Target, a DUF6782 domain-containing protein from Methylophaga (possibly a single domain of it): MQEIIGTLLLMAVNFSQYDMPEQHPLIEAVNHQQLIDTLCEGKECNALAYYDDKKNTIFYDDKLTKDSMIAQGYIVHEMVHFLQYQHDAVIEEPDCKQRMLLEREAYQVQQRFLRSHHIMTYDVDMAIRLLSGVCSR

Starting binder, an 80-residue minibinder: SSESSAGVADSKLAEVYDEMKKLLEKQGLEEEIPALEEAVSQIREELAELNDENVSEEVLERFAPILDNFKVFIRSARKN

Co-folded model of the target and the binder:
Amino acid sequence: MQEIIGTLLLMAVNFSQYDMPEQHPLIEAVNHQQLIDTLCEGKECNALAYYDDKKNTIFYDDKLTKDSMIAQGYIVHEMVHFLQYQHDAVIEEPDCKQRMLLEREAYQVQQRFLRSHHIMTYDVDMAIRLLSGVCSR
Amino acid sequence: SSESSAGVADSKLAEVYDEMKKLLEKQGLEEEIPALEEAVSQIREELAELNDENVSEEVLERFAPILDNFKVFIRSARKN
Repeated sequence: MQEIIGTLLLMAVNFSQYDMPEQHPLIEAVNHQQLIDTLCEGKECNALAYYDDKKNTIFYDDKLTKDSMIAQGYIVHEMVHFLQYQHDAVIEEPDCKQRMLLEREAYQVQQRFLRSHHIMTYDVDMAIRLLSGVCSR
Repeated sequence: SSESSAGVADSKLAEVYDEMKKLLEKQGLEEEIPALEEAVSQIREELAELNDENVSEEVLERFAPILDNFKVFIRSARKN
């Protein structure tokens, strides 16, 4: 993944409304247990990547390979979160709707990336559709 | 059998549907269930046309990260 990080950032920028920032995120492969501990409180889950804004680092499951467009799509999703932080799109203590809009944006860029490679996106399509209703309460 | 020959893929898709539906119901989002049903029906039809068990299984496994990301998001976003 490290050798393609600049390309994936360019793709995320191109499919988003953000300008290319001067900074790049760091990227680090971690074992699946570290992802589980961070995102799922040590409970079994299928988390594959996340962006840590305090470390300016994308952490990803070490089983994700750079040859997989699906795996690249997970990194592109996290690149959008990096762009959101670089452009001050994330306010302090965002509410449900603000969090939803930020997450939806990341899925929309991931969707455009995958579709540009002729990959079916039903999983991402479903996430975008259902995410829109999560905060109506 | 020919119509239910989707087999493992159809079973996994039913699992995805049940988990998403339970999540929507728990969150009081029942109005989104028709959209979920439509999406599942379309996926089932497209996977049946592919008629390739290995490809169908790979596509359906992509939903597991989506489900877990949704659970994580909802826990975070609905803190009161």

The site is a largely helical face of the target, including Tyr122, Asp123, Met126, Leu130 and Val134, flanked by a loop bearing Asn46. The binder meets it mainly through its second and third helices. All statements about binding rest on assessments of predicted structures, so neither contacts nor outcomes are measured. Mutations are always in the binder, and each design is made from and compared with the template, the best design so far.

Design 1 carries p.Arg62Lys, p.Phe63Met and p.Phe70Trp, all in helix 3. Binder Arg62 lies against target Ile70, forms a salt bridge with Asp123 and hydrogen-bonds to the Met120 backbone. Binder Phe63 touches target Tyr122, Asp123 and Met126, and binder Phe70 touches target Leu130, Leu131 and Val134. Computed binding is essentially unchanged. In a shifted pose, the lysine loses the polar bonds, the methionine leaves target Tyr122, and the tryptophan trades target Leu130 for Glu103. New helix 2 contacts with target Leu130 may compensate.

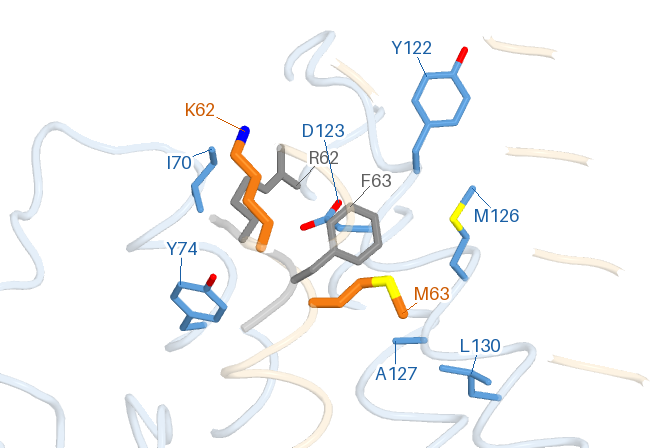
Mutations p.Arg62Lys and p.Phe63Met near target Tyr122, Asp123 and Met126, with old side chains gray, new ones orange and target residues blue. Throughout, dashed lines are the polar contacts of just the one model drawn; the text counts only contacts that most of the models share.

Design 2 pairs p.Phe70Trp with p.Ile43Phe, replacing a helix 2 isoleucine that rests on target Tyr122. By the model, it is less likely to bind, and no reliable pose emerges. Since the tryptophan was tolerated in design 1, crowding by the new phenylalanine is a plausible cause, though the accompanying mutations differ.

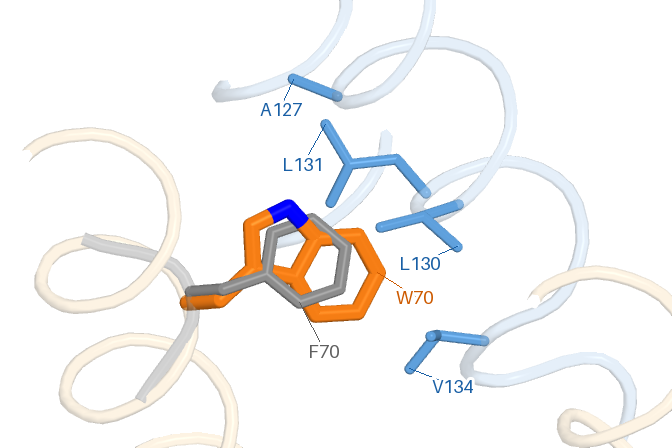
Mutation p.Phe70Trp beside target Leu130, Leu131 and Val134.

Design 3 introduces p.Ile66Ala and p.Ser76Asp in helix 3, where the isoleucine contacts target Tyr107 and Asp123 and the serine hydrogen-bonds to target Arg99. Computed binding goes up sharply, and this design becomes the template. The alanine only grazes target Asp123, the aspartate only grazes target Arg99, and binder Ala77 moves from target Cys96 to Arg99. These contacts do not explain the gain. Less bulk beside a charged target residue, or an acid near an arginine, might contribute.

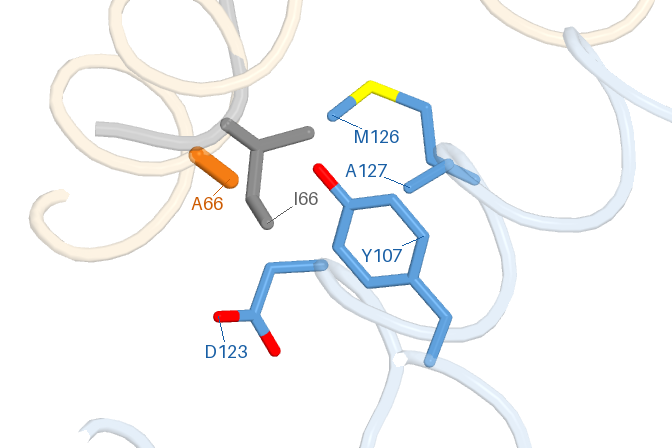
Mutation p.Ile66Ala near target Tyr107 and Asp123.

Design 4 combines p.Gln27Ile, at a helix 1 position without steady target contact, and p.Asp68Leu. Binder Asp68 sits against target Cys45 and Asn46, with hydrogen bonds to Asn46 that include its backbone. The model finds this design much less likely to bind and cannot place it confidently. A leucine side chain cannot hydrogen-bond, which probably matters at this polar loop.

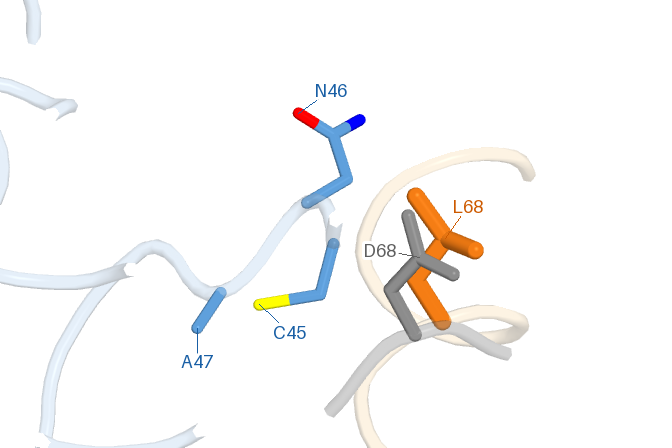
Mutation p.Asp68Leu at target Cys45, Asn46 and Ala47.

In design 5, p.Asp68Glu alters the same position, while p.Pro65Lys replaces a proline lying against target Asn46 and Leu48. Computed binding goes down steeply, leaving no dependable pose. Glutamate keeps the charge but may be too long for the loop's hydrogen bonds, and lysine may be a poor neighbor for the target leucine.

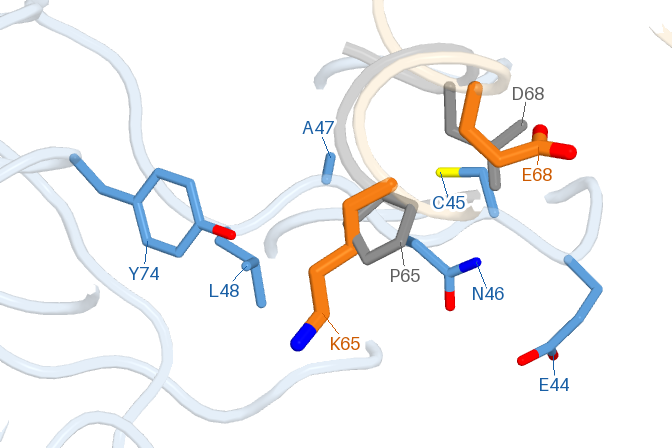
Mutations p.Asp68Glu and p.Pro65Lys near target Cys45, Asn46, Leu48 and Tyr74.

Design 6 carries p.Glu32Lys and p.Phe63Ala. The helix 2 glutamate brushes target Gly133, whereas the phenylalanine covers target Tyr122, Asp123 and Met126. Binding becomes far less likely by the model, and the pose is uncertain. Alanine removes hydrophobic bulk that methionine retained in design 1, but the charge reversal could also be responsible.

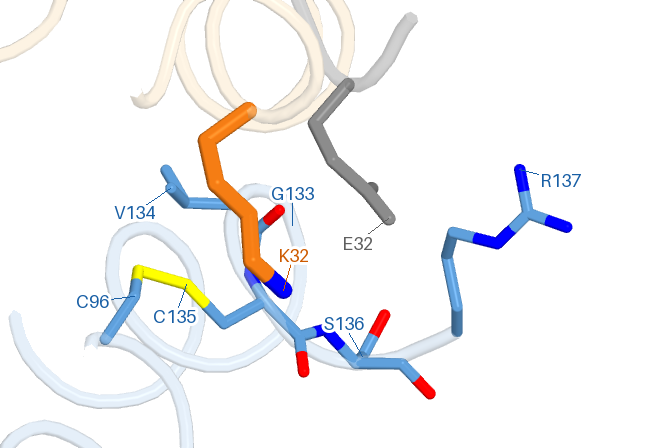
Mutation p.Glu32Lys near target Gly133 and Val134, with the variant superposed on the template's pose.

Design 7 introduces p.Ala35Val, p.Ile43Ala and p.Pro65Val. In this template, binder Ala35 has no steady contact, Ile43 only skims target Met126, and binder Pro65 meets target Asn46 and Leu48. Computed binding goes up by a wide margin, making this the new template. The pose shifts: binder Val35 engages target Met126, Arg129 and Leu130, binder Ala43 settles on target Tyr122, and binder Val65 adds target Tyr74 to the proline's contacts. Binder Leu24 and Glu32 also reach target Leu130, although some helix 3 contacts lapse. Better-fitting nonpolar surface is the likely reason, but no mutation can be credited alone.

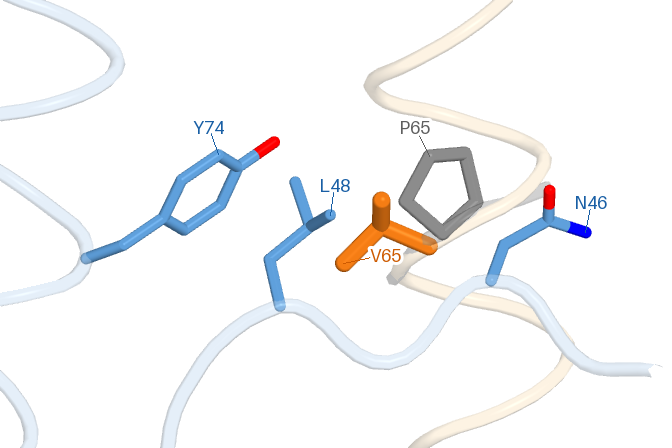
Mutation p.Pro65Val among target Asn46, Leu48 and Tyr74.

In design 8, p.Gly28Asp changes a loop glycine that grazes target Arg137, and p.Glu32Asp shortens the glutamate now resting on target Leu130. This design is much less likely to bind, by the model. Neither aspartate holds a steady contact, and binder Val35 loses target Met126 and Arg129. Shorter reach or a less flexible loop may unsettle the start of helix 2.

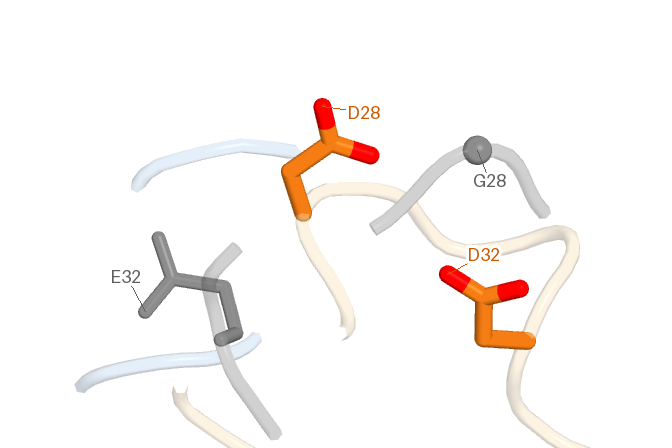
Mutations p.Glu32Asp and p.Gly28Asp, with the template superposed on the new pose and no target residue near enough to draw.

Design 9 carries p.Glu46Ala, p.Ala64Arg and p.Ile74Val. Binder Glu46 touches target Met120 and hydrogen-bonds to Tyr122; the alanine contacts target Asn46, and the isoleucine target Val134. Computed binding goes down. The new arginine and valine keep those partners, but binder Ala46 retains only target Met120. Losing the glutamate's bond to the tyrosine may be the cost, even though binder Arg62 now forms one.

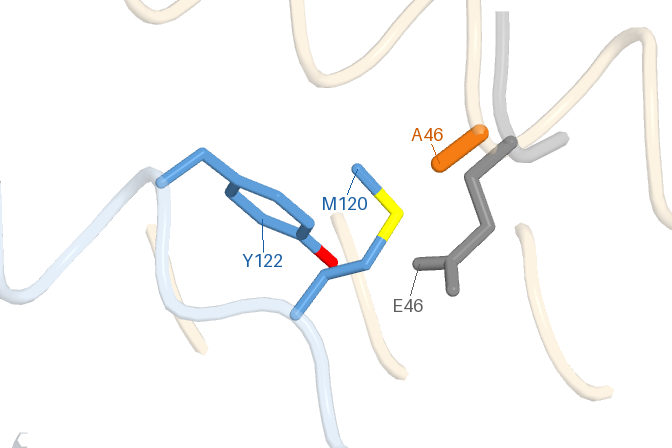
Mutation p.Glu46Ala beside target Met120 and Tyr122.

Design 10 joins p.Leu23Phe, at a helix 1 position with no steady target contact, to p.Glu32Gln, at the glutamate on target Leu130. The model rates binding far less likely. The glutamine keeps that contact and the phenylalanine gains none, while binder Met20, Leu29 and Ala39 lose contacts. The cause is unclear; the missing charge or altered packing between binder helices could be involved.

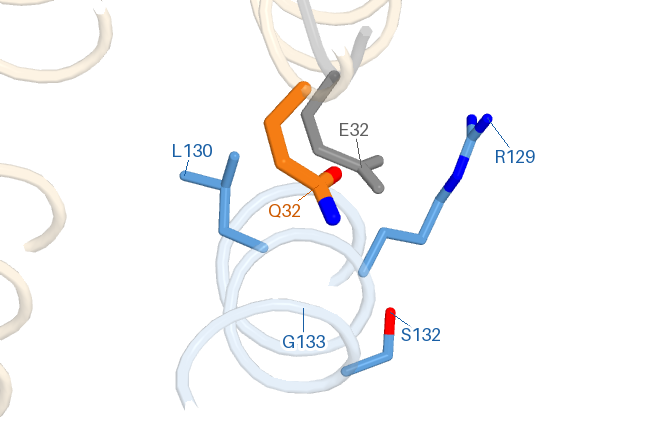
Mutation p.Glu32Gln near target Arg129, Leu130 and Gly133.

Design 11 introduces p.Glu46Arg, p.Glu61Ala and p.Phe70Tyr. Binder Glu46 bonds to target Tyr122, binder Glu61 forms a salt bridge with target Lys63, and binder Phe70 lies on target Leu130 and Val134. The result is less likely to bind, by the model. The new tyrosine keeps its partners and adds a hydrogen bond to the target Leu130 backbone, but the salt bridge disappears and the arginine touches only target Met120. As in design 9, a weakened hold on target Tyr122 is a plausible factor.

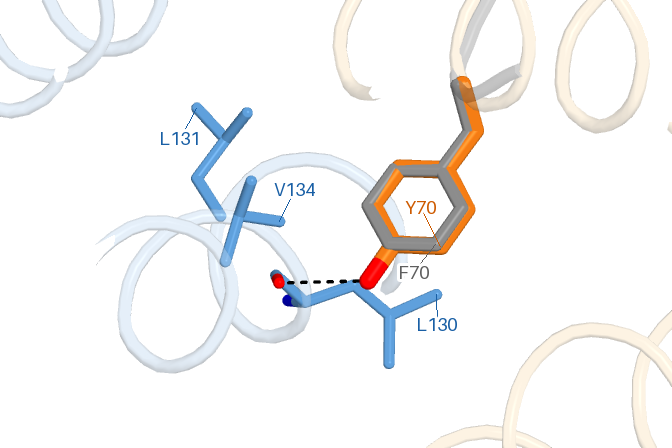
Mutation p.Phe70Tyr beside target Leu130, Leu131 and Val134.

Design 12 alters the end of helix 3 with p.Ala77Val and p.Arg78Gln. The alanine contacts target Cys96 and Arg99; the arginine touches target Val134 and hydrogen-bonds to its backbone. Computed binding stays about level. The valine keeps both partners, the glutamine has no steady contact, and binder Lys79 gains a salt bridge with target Glu41. This edge of the interface appears permissive.

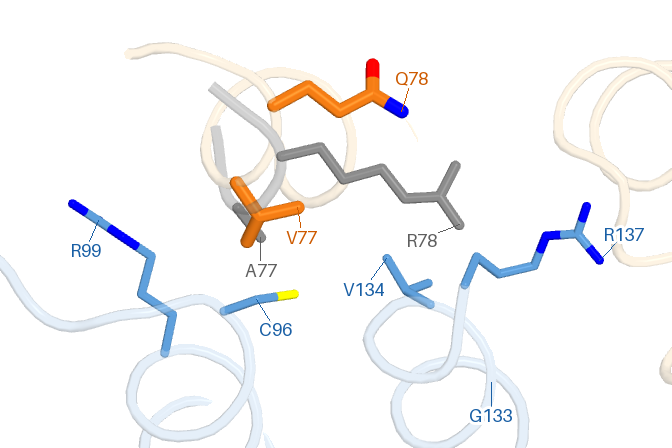
Mutations p.Ala77Val and p.Arg78Gln near target Cys96, Arg99 and Val134.

Design 13 again replaces the arginine on target Val134 through p.Arg78Gln, now with p.Glu38Asp at a helix 2 position that has no steady contact in this template. By the model, it is about as likely to bind as before. The aspartate stays off the target and the glutamine only brushes target Val134 and Arg137, suggesting that the arginine's hydrogen bond is dispensable.

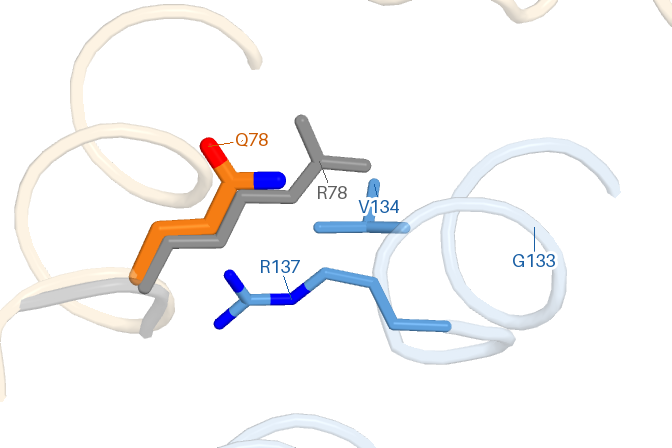
Mutation p.Arg78Gln near target Gly133, Val134 and Arg137.

Design 14 combines p.Leu24Glu, p.Arg62His and p.Phe70Tyr. The leucine and phenylalanine both meet target Leu130, and the arginine bonds to target Asp123 and the Met120 backbone. Computed binding goes down markedly, with no trustworthy pose. Glutamate brings charge to a hydrophobic contact, and histidine lacks the reach and dependable positive charge that lysine kept in design 1. Either could contribute, as could the tyrosine.

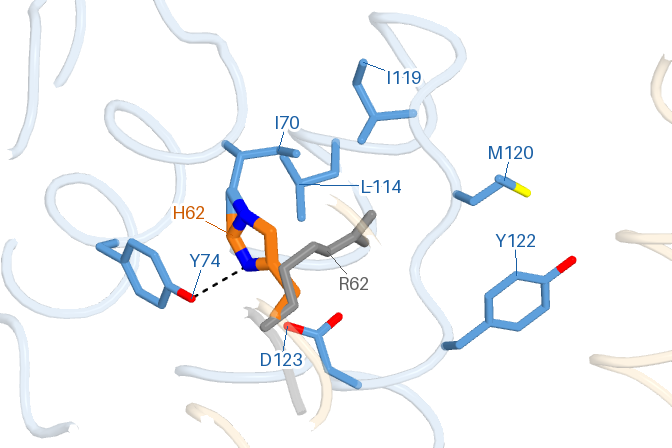
Mutation p.Arg62His near target Ile70, Met120 and Asp123.

Design 15 carries p.Leu24Pro, p.Gln42Arg and p.Asp76Asn, replacing residues that respectively touch target Leu130, touch target Tyr122 and graze target Arg99. The model makes it much less likely to bind. The asparagine still grazes its partner, but the proline and arginine have no steady contacts, and binder Ala39 and Ala43 leave target Tyr122. Proline may distort helix 1 as well as removing the leucine's hydrophobic contact.

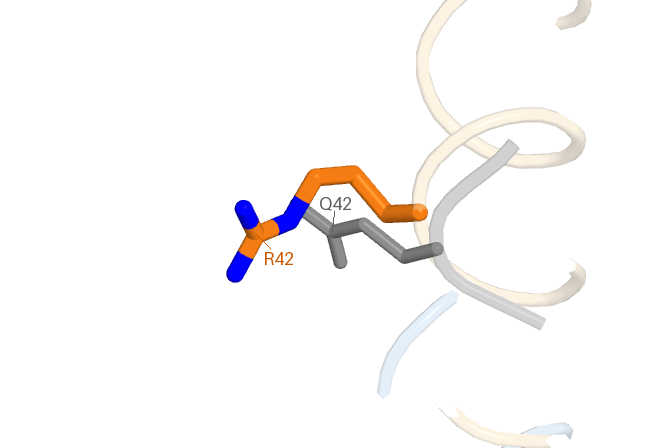
Mutation p.Gln42Arg, with the template superposed on the new pose and no target residue near enough to draw.

Design 16 pairs p.Asp68Ser, at the aspartate bonded to the target Asn46 loop, with p.Ala77Val, at the alanine beside target Cys96 and Arg99. Computed binding changes little. The serine keeps the hydrogen bond to the target Asn46 backbone, and the valine keeps the alanine's partners. Together with the leucine and glutamate variants, this suggests that a short polar side chain matters more here than charge.

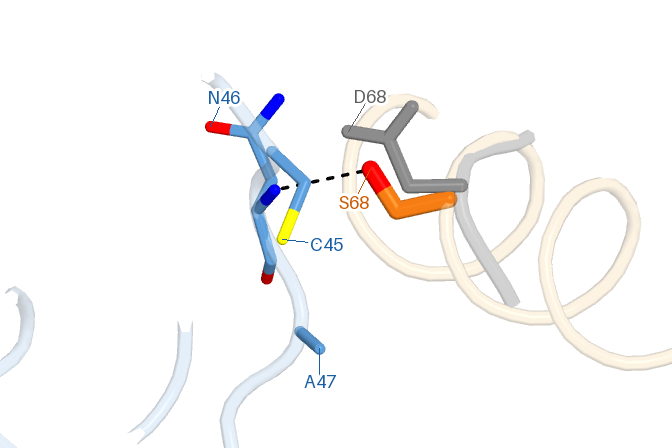
Mutation p.Asp68Ser at target Cys45, Asn46 and Ala47.

The best overall is design 7, which carries p.Ala35Val, p.Ile43Ala, p.Pro65Val, p.Ile66Ala and p.Ser76Asp. Its interface is confidently predicted, and by the model it is far more likely to bind than the starting binder.

Final binder: SSESSAGVADSKLAEVYDEMKKLLEKQGLEEEIPVLEEAVSQAREELAELNDENVSEEVLERFAVALDNFKVFIRDARKN

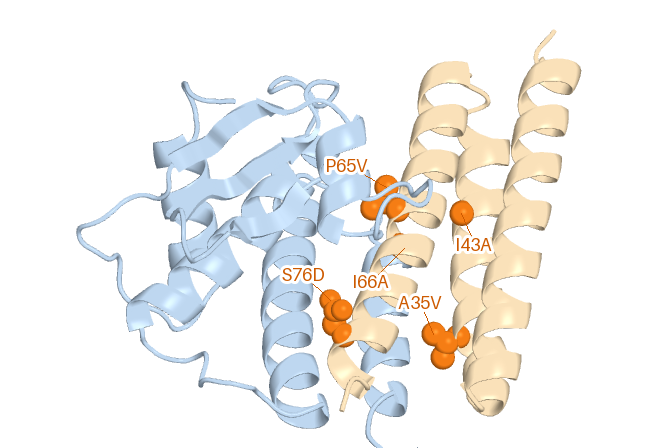
The final complex, with the target pale blue, the binder pale orange and side chains that differ from the start shown as orange spheres.

The predictions favor nonpolar cover for target Met126, Leu130 and Val134, supplied by binder Leu24, Val35, Phe63, Phe70 and Phe73, the last of which was never varied. They also favor small residues at binder positions 43 and 66, valine at 65 against target Leu48 and Tyr74, and the aspartate at 76 that arrived with Ala66. The preferred polar partners for target Tyr122, Asp123 and Asn46 are, respectively, glutamate at binder position 46, a long basic residue at 62, and aspartate or serine at 68. Binder positions 38, 77 and 78 tolerate the changes tried.

Computed binding is lower in designs that replace binder Gly28, Glu32 or Glu46, or that put glutamate or proline at 24, phenylalanine at 43, histidine at 62, alanine at 63, lysine at 65, leucine or glutamate at 68, or tyrosine at 70. These are the changes to avoid, although each was tested only alongside other mutations and its individual effect remains an inference.